Side chain replacements in a nanobody against an Immunity protein 35 domain

The surface this nanobody covers is mostly loop, bordered by helical residues, and it mixes aromatic side chains with small residues and exposed backbone. It belongs to an Immunity protein 35 domain-containing protein from Actinomycetes. All structures and binding outcomes here come from computation, and none has been measured.

Target sequence: MIDAESAREIVRDALRHAEDGSGVRCVLVGETLDYGAWWVQGYQSEAFAVHGDAFQALAGNGPYVIPKNGDAVFTLSSAEPVDEQMARLAAAG

Starting nanobody: QLQLVESGGGLVQAGGSMRLSCAASRNFNNYLVGWHRQAPGKQRELVAKIRRDRVAYADSVKGRFTISRDNTKNTVYLQMNSLKVEDTAVYYCIAVDLRTFKEYWGQGTQVTVSS

This is the structural model for those sequences.
Amino acid sequence: MIDAESAREIVRDALRHAEDGSGVRCVLVGETLDYGAWWVQGYQSEAFAVHGDAFQALAGNGPYVIPKNGDAVFTLSSAEPVDEQMARLAAAG
Amino acid sequence: QLQLVESGGGLVQAGGSMRLSCAASRNFNNYLVGWHRQAPGKQRELVAKIRRDRVAYADSVKGRFTISRDNTKNTVYLQMNSLKVEDTAVYYCIAVDLRTFKEYWGQGTQVTVSS
């Protein structure tokens, strides 16, 4: 089972890979949330989160979901509350 | 609670022009406002963004699309010229309140470019 620290590192690795394609450096923001079978972790551009450059803020960057069983990570929509999306995921599975 | 309504989408022939509007339910002059698009089976991408006097564009639309703002109408526009079939997508207006970092989304408007 993946713990919270490992989940954060998985997301950092995913962000580094995405950065190679986009040129936008990102960092983790907020807590690593525990949703039972999953961790949920938000992120934002470094330019905004660290240096305050509001024009560089990302929009539409829904948080990562990390299955604790080691299944592939995926992202949520930023258009819906996290709790509602996670509740649907739990009910489906 | 800010509400956004996109309009202006539809069917257009390649080489044509179209203007999208994003009307806000109240003043959003200090928001970071972006047009994003999502084609079927693809990830959503930023097309253009505006805050105050700063604008930026995706490389794929530079020189063809222009983002602008009319503060008297609480509306942000995307003028799309020289449209191509690959511009076909659902276009979303997304505004970020930079005081609270809350995002507000429109429902999307379909743009279909036929050859």

Residues are numbered sequentially along each chain, without an antibody numbering scheme. Each mutant is made from, and compared with, the current lead, meaning the best design so far.

Q: Where does p.Glu103Asp stand relative to the starting design in binding the target?

A: Ahead, by prediction, so it becomes the current lead. In CDR3, the shorter aspartate gives up glutamate's contact with target Ala59 but keeps the hydrogen bonds to target Ser78 and the Gly60 backbone. Binder Arg51, Leu98 and Phe101 gain contacts with target Ala54, Phe48 and Gln44, respectively, which suggests that the nanobody settles closer.

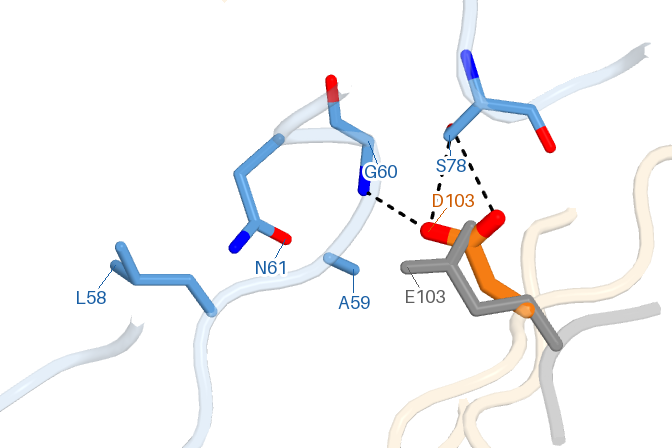
The p.Glu103Asp site, with the old side chain gray, the new one orange, and target residues including Ala59, Gly60 and Ser78 blue. Each close-up shows one of several predicted models, with close polar atoms joined by dashes; the text counts only contacts that most of the models share.

Q: Would the p.Lys49Met mutant outcompete the current lead for the target?

A: No, it is predicted to lose by a wide margin. In CDR2, Lys49 lies against target Phe55 and hydrogen-bonds to its backbone. Methionine offers a flexible, greasy chain but cannot donate that bond, which may be why the mutant has no reliable modelled placement.

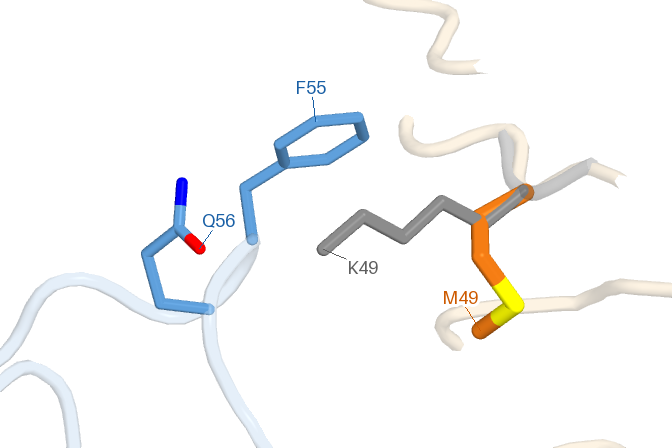
The p.Lys49Met mutant laid onto the earlier design's pose, beside target Phe55 and Gln56.

Q: True or false: with p.Val96Ile, the nanobody no longer binds as well as the current lead?

A: True, it is predicted to bind less well. Valine at this CDR3 position touches target Ala59, and the larger isoleucine reaches Ala57 too. The contacts do not explain the decline, but they show that touching more of the target need not help.

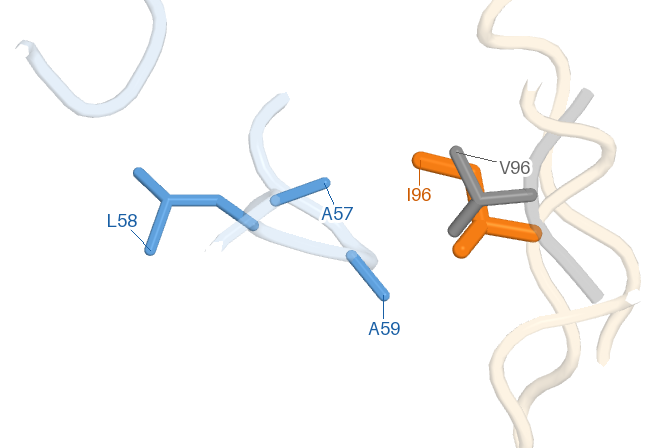
The p.Val96Ile site with target Ala57, Leu58 and Ala59.

Q: How does p.Ile50Leu look for binding?

A: Poor; computed binding deteriorates. Either side chain at this CDR2 position only grazes target Phe55, while neighboring binder Arg51 loses its contact with that residue. The different branching may shift the loop, though the cause remains uncertain.

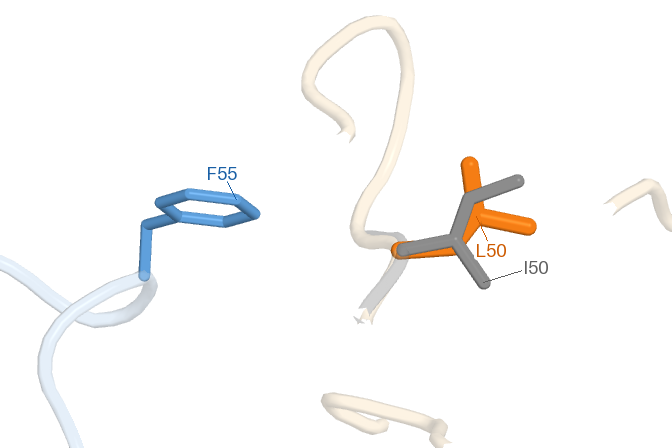
The p.Ile50Leu site with target Phe55.

Q: Would ordering p.Asp103Ala give me a better binder than I have now?

A: No, a far worse one is expected, and no convincing complex emerges. Alanine's methyl group cannot make the hydrogen bonds that aspartate forms with target Ser78 and the Gly60 backbone, so CDR3 probably loses an anchor.

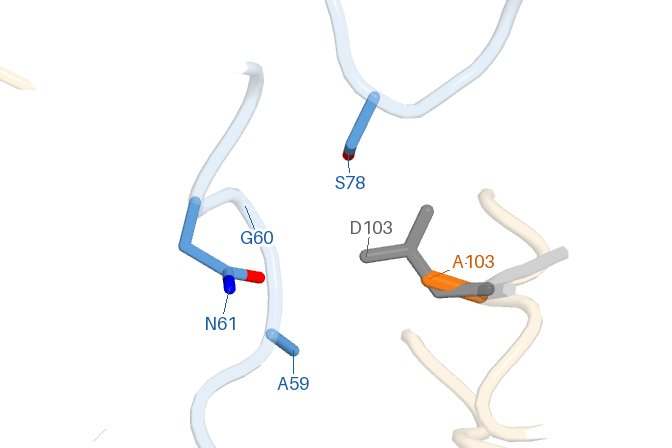
The p.Asp103Ala site with target Ala59, Gly60, Asn61 and Ser78.

Q: Would p.Lys49Phe be a step backward for this binder?

A: Yes, predicted binding worsens sharply, leaving the nanobody's position uncertain. A ring could in principle stack on target Phe55, but it cannot replace lysine's hydrogen bond to the backbone there. Together with the methionine result, this suggests that hydrophobic contact alone is insufficient at this position.

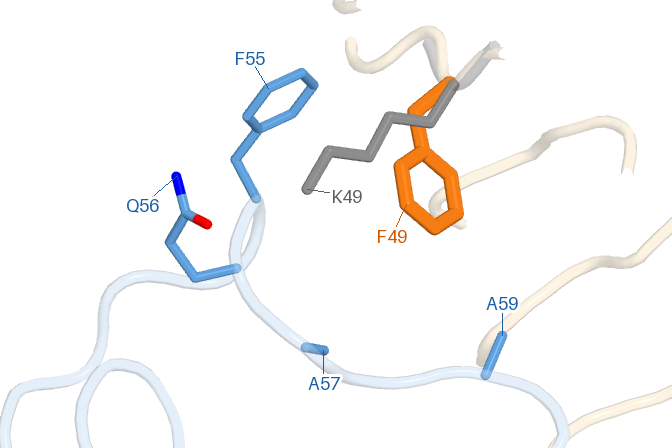
The p.Lys49Phe mutant laid onto the earlier design's pose, beside target Phe55, Gln56, Ala57 and Ala59.

Q: Where does p.Ile94Asn rank against the current lead?

A: Behind it in predicted binding. At the base of CDR3, Ile94 brushes target Ala59 and Gly60, whereas the polar asparagine brushes only Ala59. Binder framework residue Arg44 also loses both its packing and its backbone hydrogen bond with target Gly60, so the cost may be indirect.

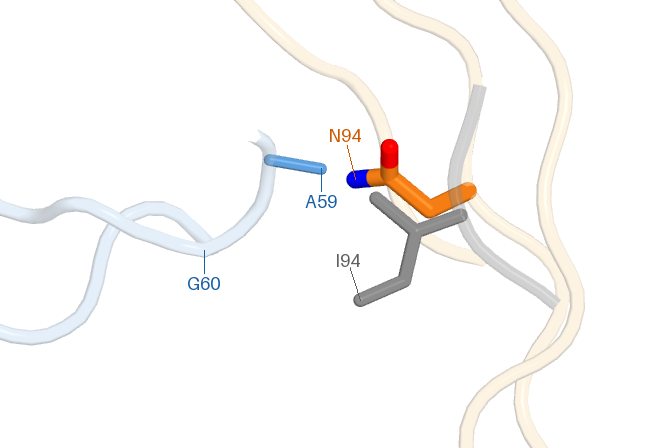
The p.Ile94Asn site with target Ala59 and Gly60.

Q: Would p.Ala56Trp beat the current lead in a contest for the target?

A: Plausibly not; they are modelled as evenly matched, and alanine stays. Both side chains at this CDR2 position rest against target Phe55. There seems to be room for tryptophan's large ring system, but no reward for it.

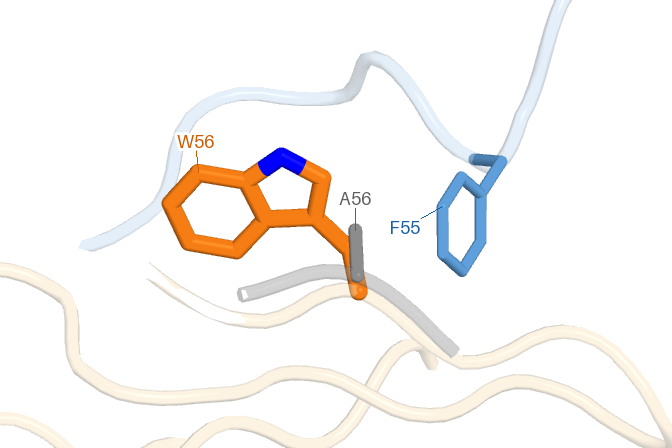
The p.Ala56Trp site with target Phe55.

Q: True or false: p.Leu32His leaves the nanobody binding less well than the current lead?

A: True, much less well by prediction. In CDR1, Leu32 makes hydrophobic contact with target Phe55 and Ala57. With histidine there is no dependable bound arrangement, perhaps because its flat, polar ring suits that patch poorly.

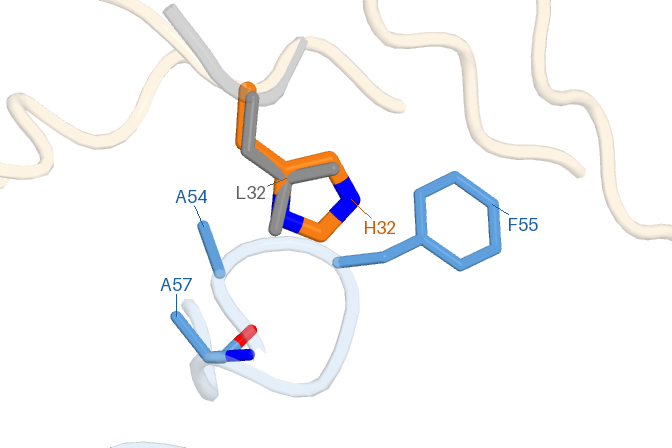
The p.Leu32His site with target Ala54, Phe55 and Ala57.

Q: How does p.Leu32Asp look for binding?

A: Very poor; predicted binding falls steeply, and the mutant cannot be placed with confidence. Aspartate would put a charge where leucine meets target Phe55 and Ala57. Stripping water from a carboxylate without giving it a polar partner is costly, a likely problem here.

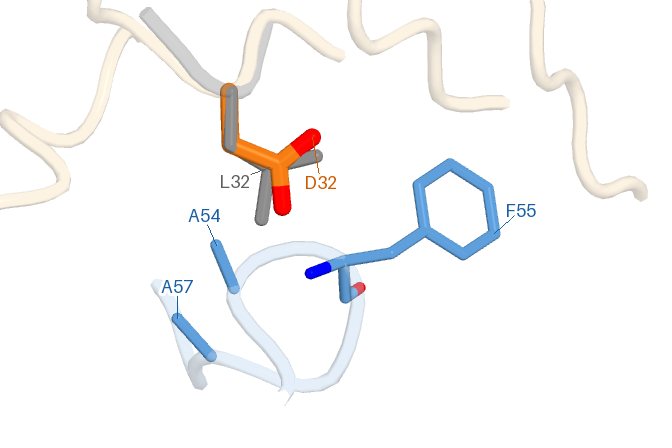
The p.Leu32Asp mutant laid onto the earlier design's pose, beside target Ala54, Phe55 and Ala57.

Q: Would I get a better binder by ordering p.Leu32Asn?

A: No, the prediction is a far worse binder, again without a trustworthy complex. Asparagine is neutral and near leucine in size, so charge alone cannot explain the losses at this position. All three polar replacements point to a need for nonpolar contact with target Phe55 and Ala57.

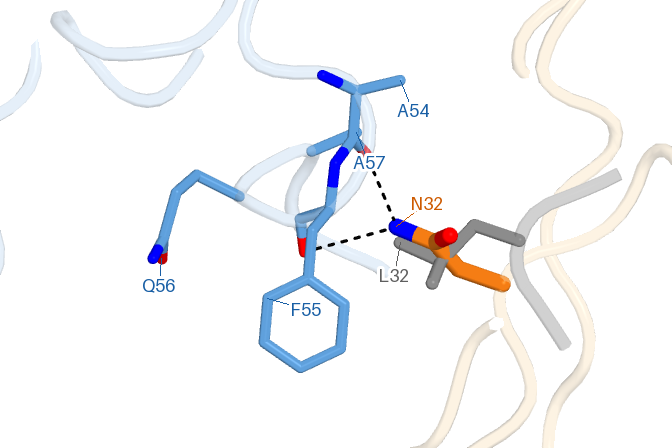
The p.Leu32Asn site with target Ala54, Phe55, Gln56 and Ala57.

Q: Would p.Asp103Gln set this binder back?

A: No, in predicted binding it is more like standing still, and aspartate stays. Glutamine keeps the hydrogen bonds to target Gly60 and Ser78, adds others to Asn61 and the Leu58 backbone, and lies against Ala59 and Ser78. Binder Phe101 meanwhile loses target Gln44. The extra bonds bring no net gain, but a negative charge appears dispensable here.

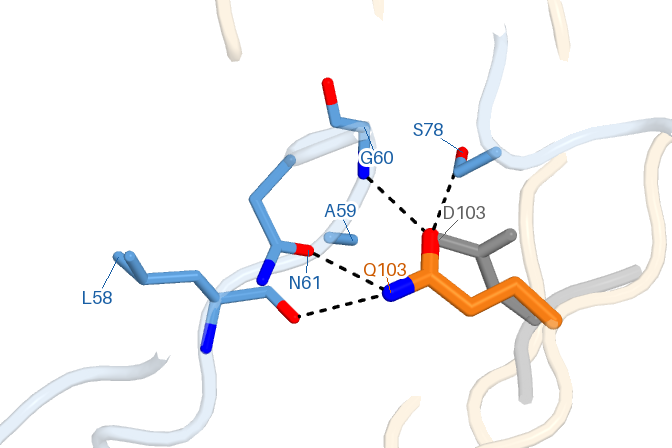
The p.Asp103Gln site with target Leu58, Ala59, Gly60, Asn61 and Ser78.

Q: Where does p.Arg54Gly stand relative to the current lead?

A: Far behind in the predictions, with no well-defined docking. In CDR2, Arg54 forms a salt bridge with target Asp53 and leans on Phe55. Glycine has no side chain for either role and makes the backbone more flexible; any of these changes could contribute.

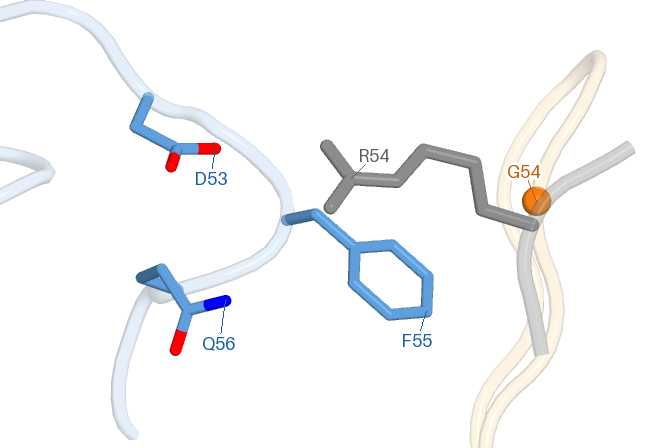
The p.Arg54Gly site with target Asp53, Phe55 and Gln56.

Q: Would the p.Leu98Pro mutant outcompete the current lead?

A: Yes, it is predicted to, and it takes over as the current lead, retaining Asp103. In CDR3, leucine touches target Phe48 and Ala54, while proline keeps only Phe48. Binder Ile94 and Phe101 gain packing against target Ala59 and Ala49, respectively, and binder Arg51 loses target Phe55. Proline restricts the backbone and may hold the loop in a favorable shape.

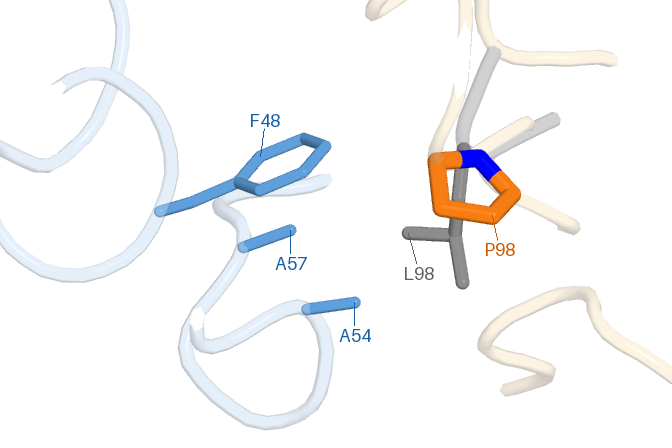
The p.Leu98Pro site with target Phe48, Ala54 and Ala57.

Q: True or false: with p.Val96Tyr, the nanobody no longer binds as well as the current lead?

A: False; it is predicted to bind better, and Tyr96 joins Pro98 and Asp103 in the current lead. Where valine meets only target Ala59, tyrosine spans Phe48, Ala57 and Ala59 and hydrogen-bonds to Gln44. Binder Pro98 gains contact with target Ala54, and binder Asp103 with target Ala59 and Ser78, though binder Phe101 loses target Gln44 and Ala49. A broad ring with a polar tip seems to suit this nonpolar patch and its polar rim.

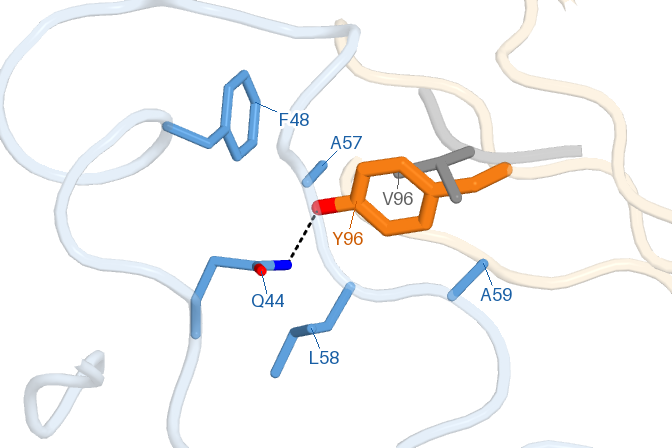
The p.Val96Tyr site with target Gln44, Phe48, Ala57, Leu58 and Ala59.

Q: How does binding look with p.Asp103Ser?

A: Poor; modelled binding weakens. Serine preserves the hydrogen bond to the target's Gly60 backbone but loses aspartate's bond to Ser78 and its packing against Ala59 and Ser78. Binder Arg44 also stops packing against target Gly60. Serine is probably too short to bridge the two target loops.

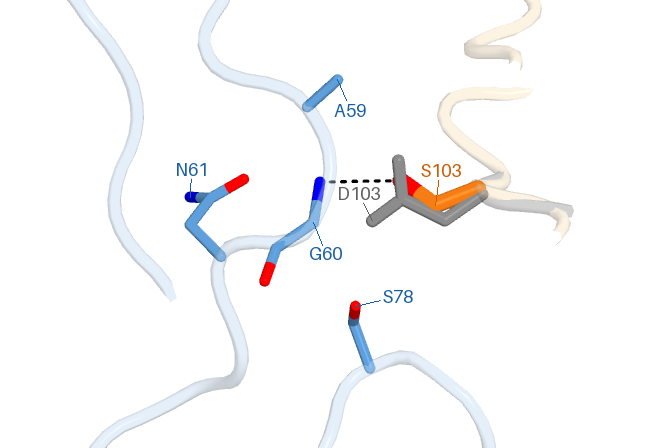
The p.Asp103Ser site with target Ala59, Gly60, Asn61 and Ser78.

Q: Would ordering p.Tyr96Gln give me a better binder than the current lead?

A: No, a much worse one is predicted, with no credible bound structure. Glutamine could in principle hydrogen-bond to target Gln44, but it lacks the ring that covers target Phe48, Ala57 and Ala59. A polar tip without that nonpolar surface appears inadequate.

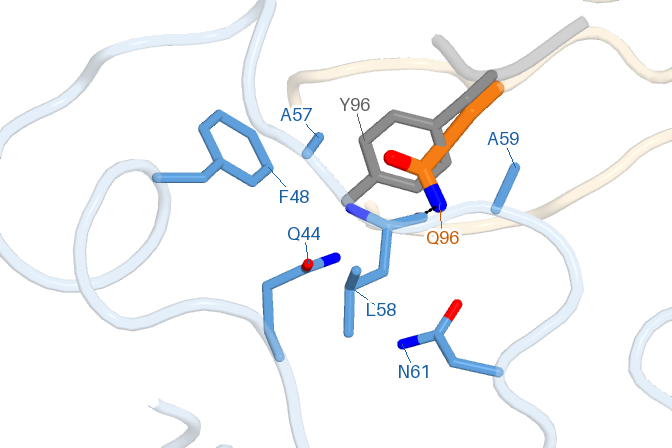
The p.Tyr96Gln site with target residues including Gln44, Phe48, Ala57 and Ala59.

Q: Would p.Arg54Gly be a step backward now that the binder carries Tyr96 and Pro98?

A: Yes, predicted binding again worsens greatly, and the placement is unresolved. The improved CDR3 apparently cannot make up for removing arginine's salt bridge to target Asp53 and its contact with Phe55.

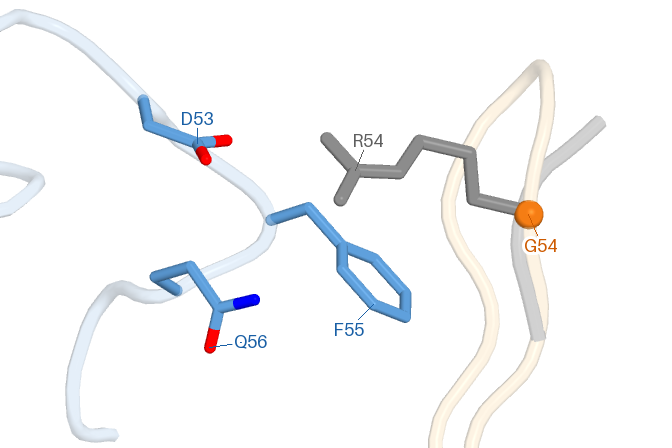
The p.Arg54Gly mutant laid onto the earlier design's pose, beside target Asp53, Phe55 and Gln56.

The best design overall is p.Val96Tyr/p.Leu98Pro/p.Glu103Asp, with all its replacements in CDR3. It is predicted to bind far better than the starting nanobody, and its interface is modelled with confidence.

Final sequence: QLQLVESGGGLVQAGGSMRLSCAASRNFNNYLVGWHRQAPGKQRELVAKIRRDRVAYADSVKGRFTISRDNTKNTVYLQMNSLKVEDTAVYYCIAYDPRTFKDYWGQGTQVTVSS

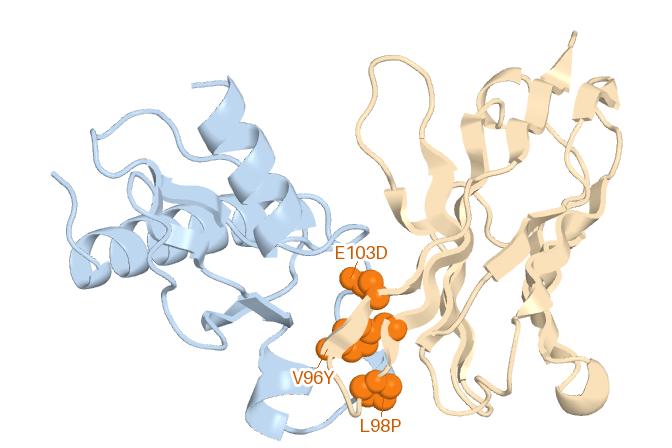
The whole final complex, with the target pale blue, the binder pale orange, and the replaced side chains Tyr96, Pro98 and Asp103 as orange spheres.

The predictions favor a binder that surrounds target Phe55 with nonpolar Leu32, a hydrogen bond donor in Lys49, and positively charged Arg54 paired with target Asp53. Binder position 56 is more forgiving, accepting alanine or tryptophan. In CDR3 they favor tyrosine at 96 and proline at 98, both against target Phe48. Binder position 103 does best with a polar side chain linking target Gly60 and Ser78: aspartate and glutamine serve about equally, while glutamate trails despite making those bonds.

The largest predicted losses come from polar residues at binder position 32, hydrophobic ones at 49, glycine at 54, glutamine at 96 and alanine at 103. Leucine at 50, asparagine at 94, isoleucine at 96 and serine at 103 cost less but are also best avoided.